# Designing a minibinder against a SpoIIAA-like protein

The target is a SpoIIAA-like protein from Bacillota.

Target sequence: MLISNPKGLYTINYDPVKKLVKEAPVGLWTKEDYAEYHSQFENKIGPALGNQPWAICSDLRKYKVSDLGEIMAKHTDWLANNNLKYGAVIVDSAIVKMQINRAISSKFEQQAFLTEEEADVWLKSKGF

Starting binder sequence: SKWLEKQVKKAEKFYKKLDRLVKKYGDEVLEVISLDELDKALVAIYQILTSEEGDSEELKKYKKFAFKVLDKLEKEFGKYEDVREVAEELRKYQ

Predicted complex (target, then binder):
């Protein structure tokens, strides 16, 4: 299942065999952009998963982080309440990798990596 | 600039705290400094090393100090892979 945003702000690819979502957000988002992104999980990803345990791989190398407040917290809570087990994050800086790994209040196991290959290896080691 | 001076003060405060705690706790210093404090110190070093603001001689002095703080961080926290990775990245700004 491939979901893309009409504004080019993300792609979301769900592999139903692996139970793995790969996403690639791009650019700087508004709260409304984040809410539309979140709606894809509630309306499409969640129904496709059917309460199965799953993992996500988020490629953030082209994404510009901003504090979007409650909608970001809503998304994180939704992931935790919908049986997400592992989240891999791909970044292009070791200092950003460190910040992500230290700042996480873990509702599910998450880890940052500098390459997609490292993220893939880690997810495979967890069964995904 | 005031922004650069703020980052230098953060790095200096951490350096002095770390030096005091190493003298007091020796090998146990890892148990008394939080990873959050370590992270903030590394970010402050990054901000100093990537700065292009200020007087050329003052900036050289601040960057030299930032590497001094980085050296101490690597000595005391170098067993952490992420500290080694960040230090490797930061040394590219020499």
């Amino acid at each position: 299942m491939l979901i893309s945003n009409p504004k080019g702000l993300y792609t979301i690819n769900y592999d139903p065999v692996k139970k793995l979502v790969k996403e690639a957000p791009v650019g700087l988002w508004t709260k409304e952009d984040y809410a539309e992104y979140h709606s894809q999980f509630e309306n499409k990803i969640g129904p496709a998963l059917g309460n199965q345990p799953w993992a996500i791989c988020s490629d953030l190398r082209k994404y510009k982080v901003s504090d979007l407040g409650e909608i970001m917290a809503k998304h994180t809570d939704w992931l935790a309440n919908n049986n997400l087990k592992y989240g891999a994050v791909i970044v292009d800086s070791a200092i950003v990798k460190m910040q992500i790994n230290r700042a996480i209040s873990s509702k599910f196991e998450q880890q940052a990596f500098l390459t997609e290959e490292e993220a893939d290896v880690w997810l495979k080691s967890k069964g995904f | 600039s005031k922004w650069l001076e703020k980052q230098v003060k953060k790095a200096e405060k951490f350096y002095k705290k770390l030096d005091r705690l190493v003298k007091k706790y020796g090998d146990e210093v890892l148990e008394v400094i939080s990873l959050d404090e370590l992270d903030k110190a590394l970010v402050a070093i990054y901000q100093i090393l990537t700065s292009e603001e200020g007087d050329s001689e003052e900036l050289k002095k601040y960057k030299k100090f930032a590497f001094k703080v980085l050296d101490k961080l690597e000595k005391e926290f170098g067993k952490y892979e992420d500290v080694r990775e960040v230090a490797e990245e930061l040394r590219k700004y020499q």

All structures and binding outcomes here are predictions, with no affinity measurements behind them.

## Leu42His

The first replacement puts histidine at Leu42, in the binder's second helix. The starting binder has no reliably modelled placement on the target, so leucine has no known partners. The design ranks lower and is set aside. Its placement is also uncertain, leaving no contacts to explain the result.

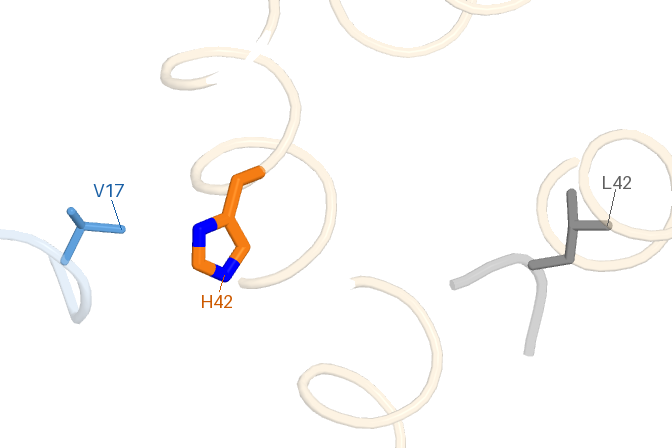
Leu42His near target Val17, with the old binder laid onto the new pose; the old side chain is gray, the new one orange and the target blue. Here and below, any dashes link polar atoms that lie close in one sampled model; some don't hold up in repeat predictions, and the text doesn't count them.

## Leu38Gln, Asp82Gln and Glu89Leu

Leu38Gln changes helix 2, while Asp82Gln and Glu89Leu change helix 4, all at positions without established contacts. The combination is computed to be unfavorable, so the starting sequence remains the working design. Again, no dependable complex emerges to suggest why.

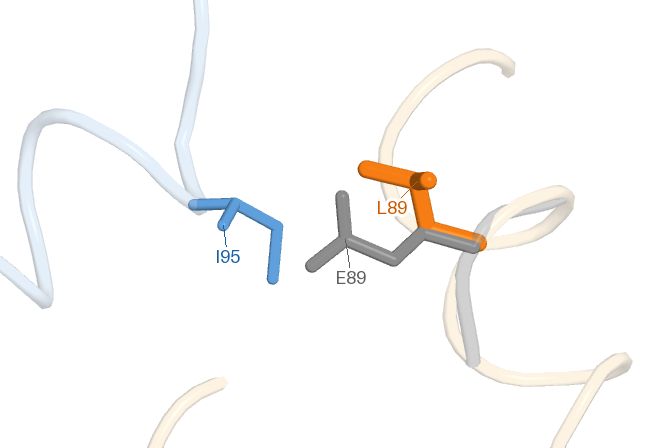
Glu89Leu beside target Ile95, with the old binder laid onto the new pose.

## Asp39Thr, Val43Met and Glu89Phe

Asp39Thr and Val43Met lie in helix 2 and Glu89Phe in helix 4; none of the old residues has a known partner. Predicted affinity rises sharply, and all three replacements enter the working design.

The binder now has a defined site. Its Thr39 rests against target Gln99, Met43 against target Ile95, and Phe89 across target Ser93, Ala94 and Ile95. Trading carboxylates for uncharged groups and adding hydrophobic surface plausibly suits this patch, although no single replacement can claim the gain.

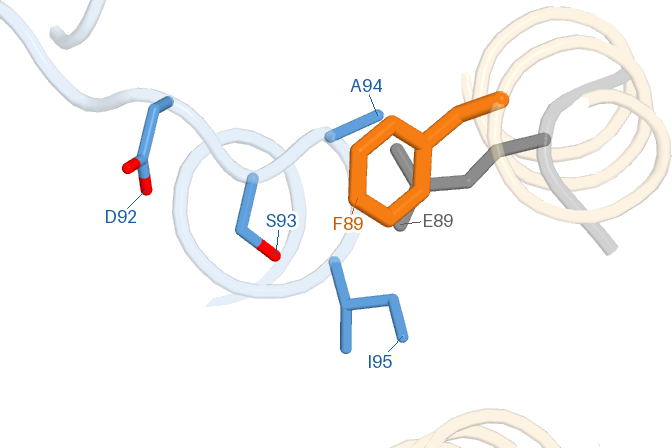
Glu89Phe with target Asp92, Ser93, Ala94 and Ile95.

## Leu42His in the new background

Leu42His returns, now replacing a leucine that lies against target Ile95 and Met98. The design ranks far lower and is dropped. With histidine, the complex can no longer be modelled with confidence. A polar ring is probably a poor substitute for leucine between these nonpolar side chains.

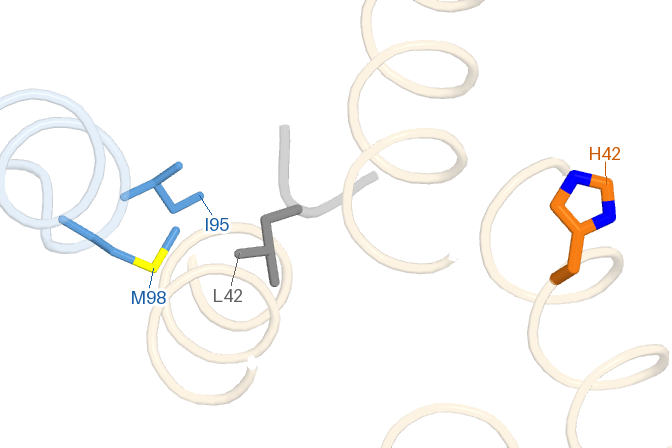
Leu42His laid onto the earlier pose, with target Ile95 and Met98.

## Tyr80Gln, Glu85Phe and Leu90Phe

Tyr80Gln changes a binder loop residue that grazes target Arg102. In helix 4, Glu85Phe removes a salt bridge to target Lys97, and Leu90Phe alters a marginal contact with target Ile95. The set is predicted to be strongly deleterious and is not kept. The binder's position becomes uncertain. Losing the charge pair is a plausible cause, but the other replacements may contribute.

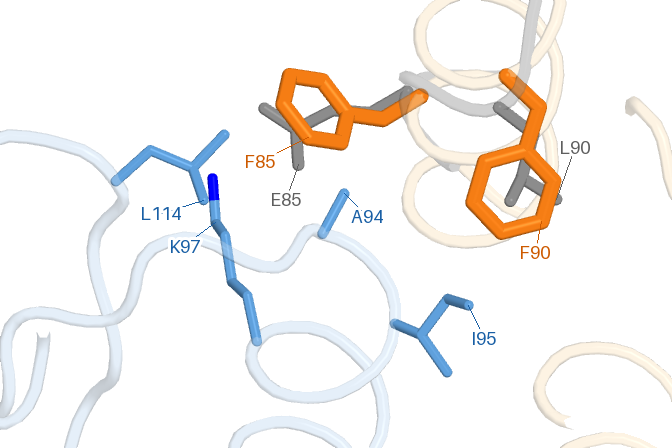
Glu85Phe and Leu90Phe laid onto the earlier pose, with target Ala94, Ile95, Lys97 and Leu114.

## Leu35Gln, Phe67Leu and Phe89Glu

Leu35Gln replaces a helix 2 residue touching target Arg102, and Phe67Leu a helix 3 residue with no lasting target contact. Phe89Glu removes the ring covering target Ser93, Ala94 and Ile95. Predicted affinity falls, and the working design stands.

Gln35 still meets the arginine, and Leu67 stays off the interface. Glu89 touches target Ala94 and hydrogen-bonds to its backbone, but gives up Ser93 and Ile95. That bond may not repay the lost packing, though this design cannot separate the three effects.

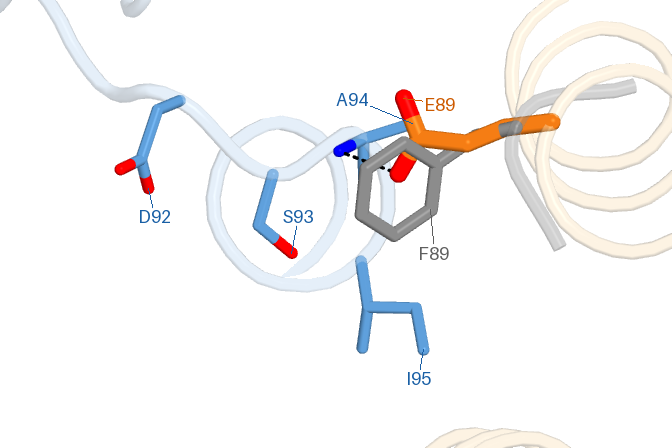
Phe89Glu with target Asp92, Ser93, Ala94 and Ile95.

## Thr39Gly

Thr39Gly removes the binder side chain that rests on target Gln99. The result is inferior by the score, so threonine stays. Glycine only brushes target Ile95, Met98 and Gln99. It offers little surface for packing and tends to destabilize helices, either of which could account for the decline.

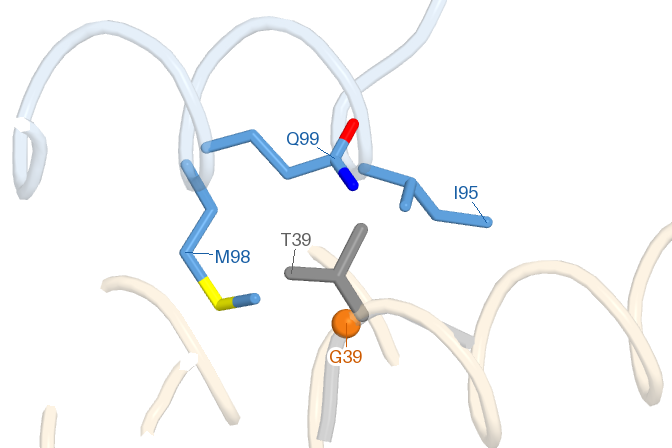
Thr39Gly with target Ile95, Met98 and Gln99.

## Tyr46Trp

Tyr46Trp enlarges a helix 2 aromatic residue that contacts target Ile95. This design ranks higher and becomes the working design. Tryptophan keeps Ile95 and also reaches target Ser93, in the loop just before the target's helix. Its broader ring system probably buries more of the patch.

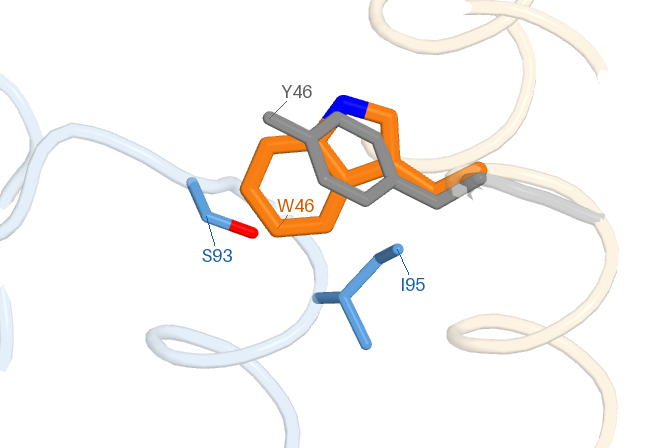
Tyr46Trp with target Ser93 and Ile95.

## Leu38Val, Glu85Ile and Phe89Tyr

Leu38Val shortens a side chain touching target Met98, and Glu85Ile removes the partner of target Lys97. Phe89Tyr adds a hydroxyl to the ring over target Ser93, Ala94 and Ile95. Together they are computed to be highly unfavorable, and none is retained. No trustworthy placement survives. The missing salt bridge is again a suspect, but poorer packing at binder positions 38 or 89 is also possible.

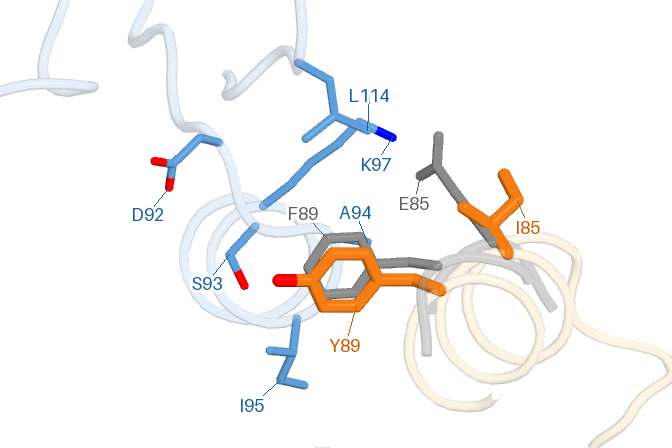
Phe89Tyr and Glu85Ile with target Asp92, Ser93, Ala94, Ile95, Lys97 and Leu114.

## Leu35Gln, Gln47Glu and Phe89Glu

Leu35Gln and Phe89Glu again alter the contacts with target Arg102 and the Ser93 to Ile95 stretch. They are joined by Gln47Glu, at a helix 2 position with no persistent partner. Predicted affinity falls steeply, and the design is discarded.

Gln35 keeps the arginine contact, while Glu47 finds no stable partner. Glu89 touches target Ser93 and Ala94 and bonds to the Ala94 backbone, but misses Ile95. Binder Leu42 also loses target Ile95, and Trp46 loses target Ser93, suggesting that the replacements jointly loosen the hydrophobic cluster.

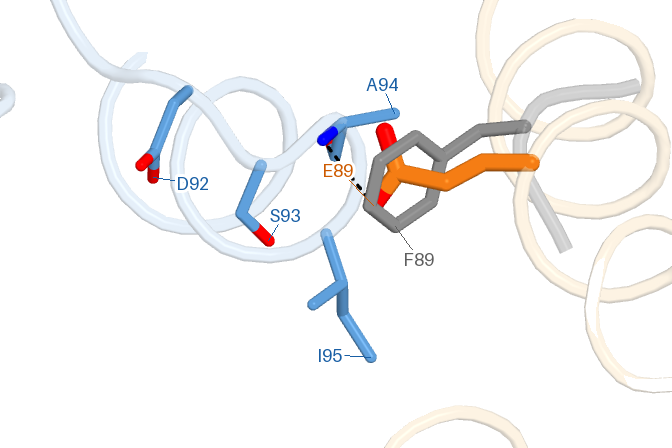
Phe89Glu beside target Asp92, Ser93, Ala94 and Ile95.

## Glu76Gln

Glu76Gln removes a charge from binder helix 3, where the glutamate has no regular contact with the target. The replacement is predicted to be essentially neutral and is not adopted. Glutamine also stays clear of the target, which probably explains why the charge matters so little.

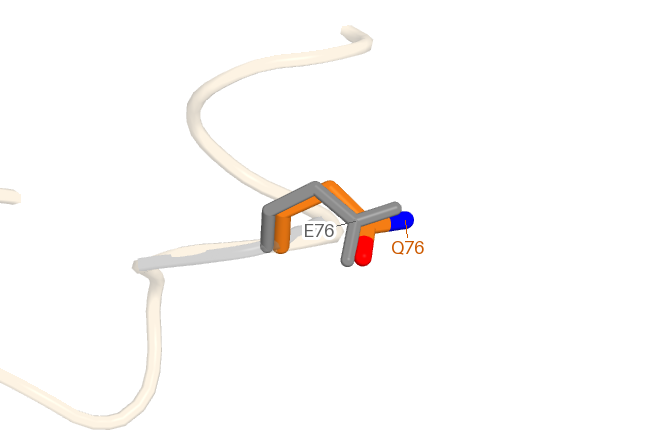
Glu76Gln, with no target residue close enough to be drawn.

## Glu85Tyr

Glu85Tyr changes only the binder residue that lies along target Lys97 and pairs with its charge. The design is far inferior by the score, and glutamate is kept. The model no longer settles on a convincing complex. This isolated replacement supports a role for the salt bridge, consistent with the earlier phenylalanine and isoleucine designs, although tyrosine's bulk may also interfere.

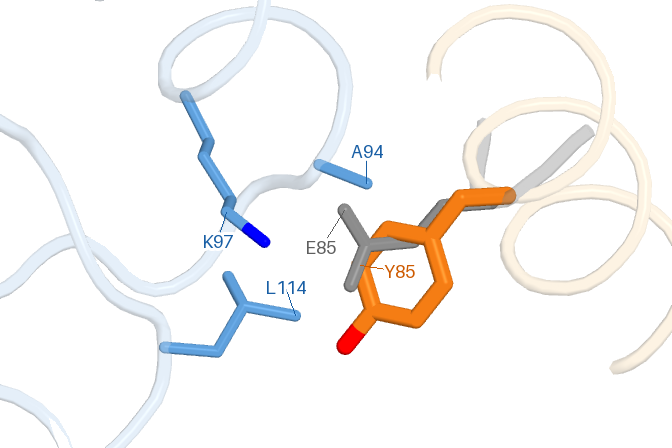
Glu85Tyr with target Ala94, Lys97 and Leu114.

## Val83Leu

Val83Leu lengthens a helix 4 side chain that only skims target Met98 and Arg102. It is predicted to be beneficial and joins the working design. Leucine makes a full contact with Met98. Elsewhere, binder Leu35 gains target Ala103, while binder Asp82 loses its contact with the methionine. Leucine's longer reach probably fills the space better, and it is also more at home in a helix than valine.

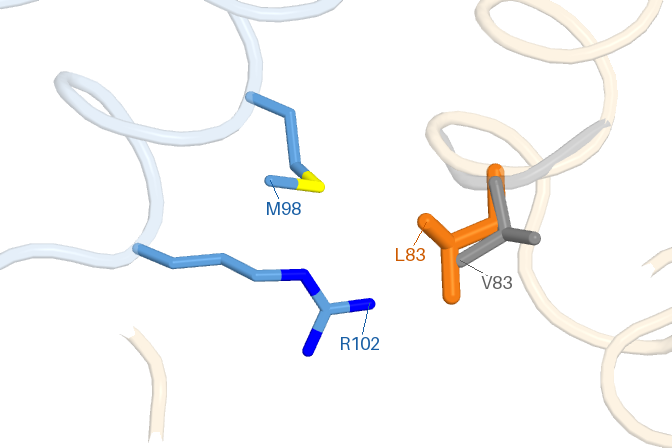
Val83Leu with target Met98 and Arg102.

## Thr39Glu

Thr39Glu puts a longer, charged side chain where binder threonine meets target Gln99. The design ranks much lower and is not carried forward.

The new contacts look attractive: Glu39 touches target Met98 and Gln99, hydrogen-bonds to Gln99 and forms a salt bridge with target Arg102. Binder Asp36 also pairs with that arginine, and Trp46 gains target Val96. However, binder Leu35 loses target Arg102 and Ala103, and Leu38 loses target Met98. The polar gains apparently fail to offset the displaced leucines and the cost of stripping water from charged groups.

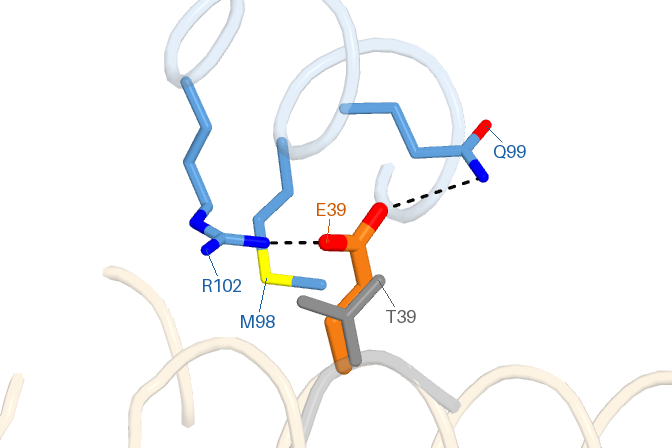
Thr39Glu with target Met98, Gln99 and Arg102, the old binder laid onto the new pose.

## Leu42Val, Leu83Gln and Glu85Phe

Leu42Val shortens the residue against target Ile95 and Met98, and Leu83Gln makes another Met98 partner polar. Glu85Phe replaces the glutamate that pairs with target Lys97 and now also touches target Leu114. Predicted affinity falls a long way, leaving the working design unchanged.

The binder adopts a different pose. Val42 has no consistent contact, Gln83 hydrogen-bonds to target Gln99, and Phe85 lies against target Leu60, Val65 and Val96. Changing several anchors at once probably undoes the original fit, and the new contacts do not appear to compensate.

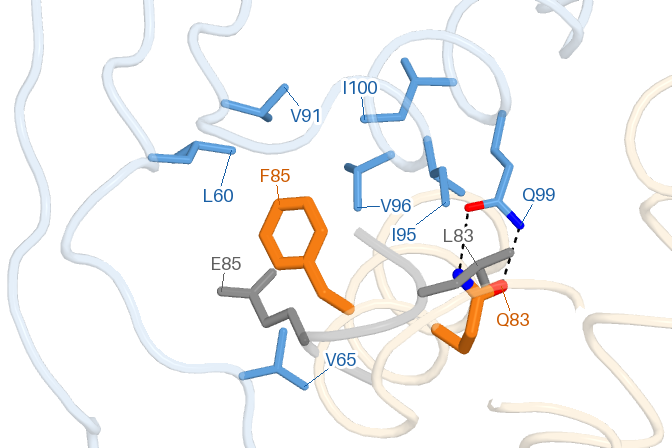
Glu85Phe and Leu83Gln with target Leu60, Val65, Val91, Ile95, Val96, Gln99 and Ile100, the old binder laid onto the new pose.

## Met43Ser, Trp46Phe and Val86Gln

Met43Ser and Trp46Phe shrink two partners of target Ile95, the tryptophan also touching target Ser93. Val86Gln introduces an amide where helix 4 meets target Ala94, Ile95 and Met98. The combination is computed to be very unfavorable and is set aside. Its placement is unresolved. All three replacements reduce the nonpolar surface around Ile95, a likely explanation, though their shares are unknown.

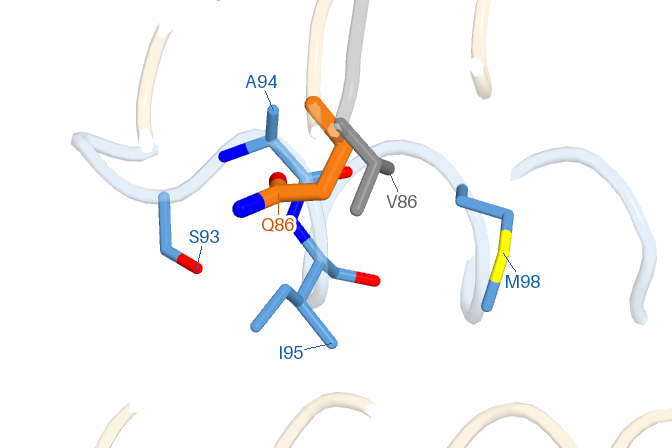
Val86Gln laid onto the earlier pose, with target Ser93, Ala94, Ile95 and Met98.

## What the target wants from a binder

The best design carries Asp39Thr, Val43Met, Tyr46Trp, Val83Leu and Glu89Phe. It ranks far higher than the start and has a confidently predicted interface.

Final binder sequence: SKWLEKQVKKAEKFYKKLDRLVKKYGDEVLEVISLDELTKALMAIWQILTSEEGDSEELKKYKKFAFKVLDKLEKEFGKYEDLREVAEFLRKYQ

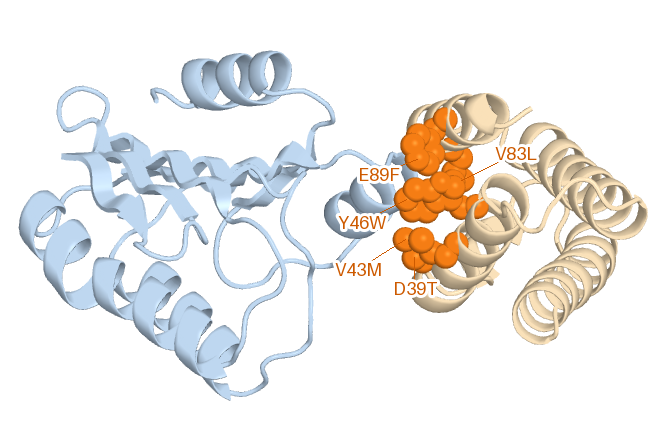
The final complex, with the target pale blue, the binder pale orange and side chains that differ from the start as orange spheres.

The predictions favor hydrophobic cover from binder helices 2 and 4 over target Ile95 and Met98. Binder Leu42 and Val86 touch both, Met43 covers Ile95, and Leu38 and Leu83 cover Met98. The broad rings of Trp46 and Phe89 extend the cover from Ile95 to target Ser93. Single replacements support leucine at binder positions 42 and 83 and tryptophan at 46; the other assignments rest on contacts and grouped replacements.

Around this center, the predictions favor binder Glu85 opposite target Lys97 and a compact, uncharged Thr39 against target Gln99. Binder Leu35 lies along target Gln99, Arg102 and Ala103, and binder Asp82 forms a salt bridge with Arg102, though neither is tested alone.

The models argue against polar groups in the hydrophobic center, giving up the charge at binder position 85, and glycine or glutamate at position 39. They also caution against gaining hydrogen bonds or salt bridges at the expense of existing packing.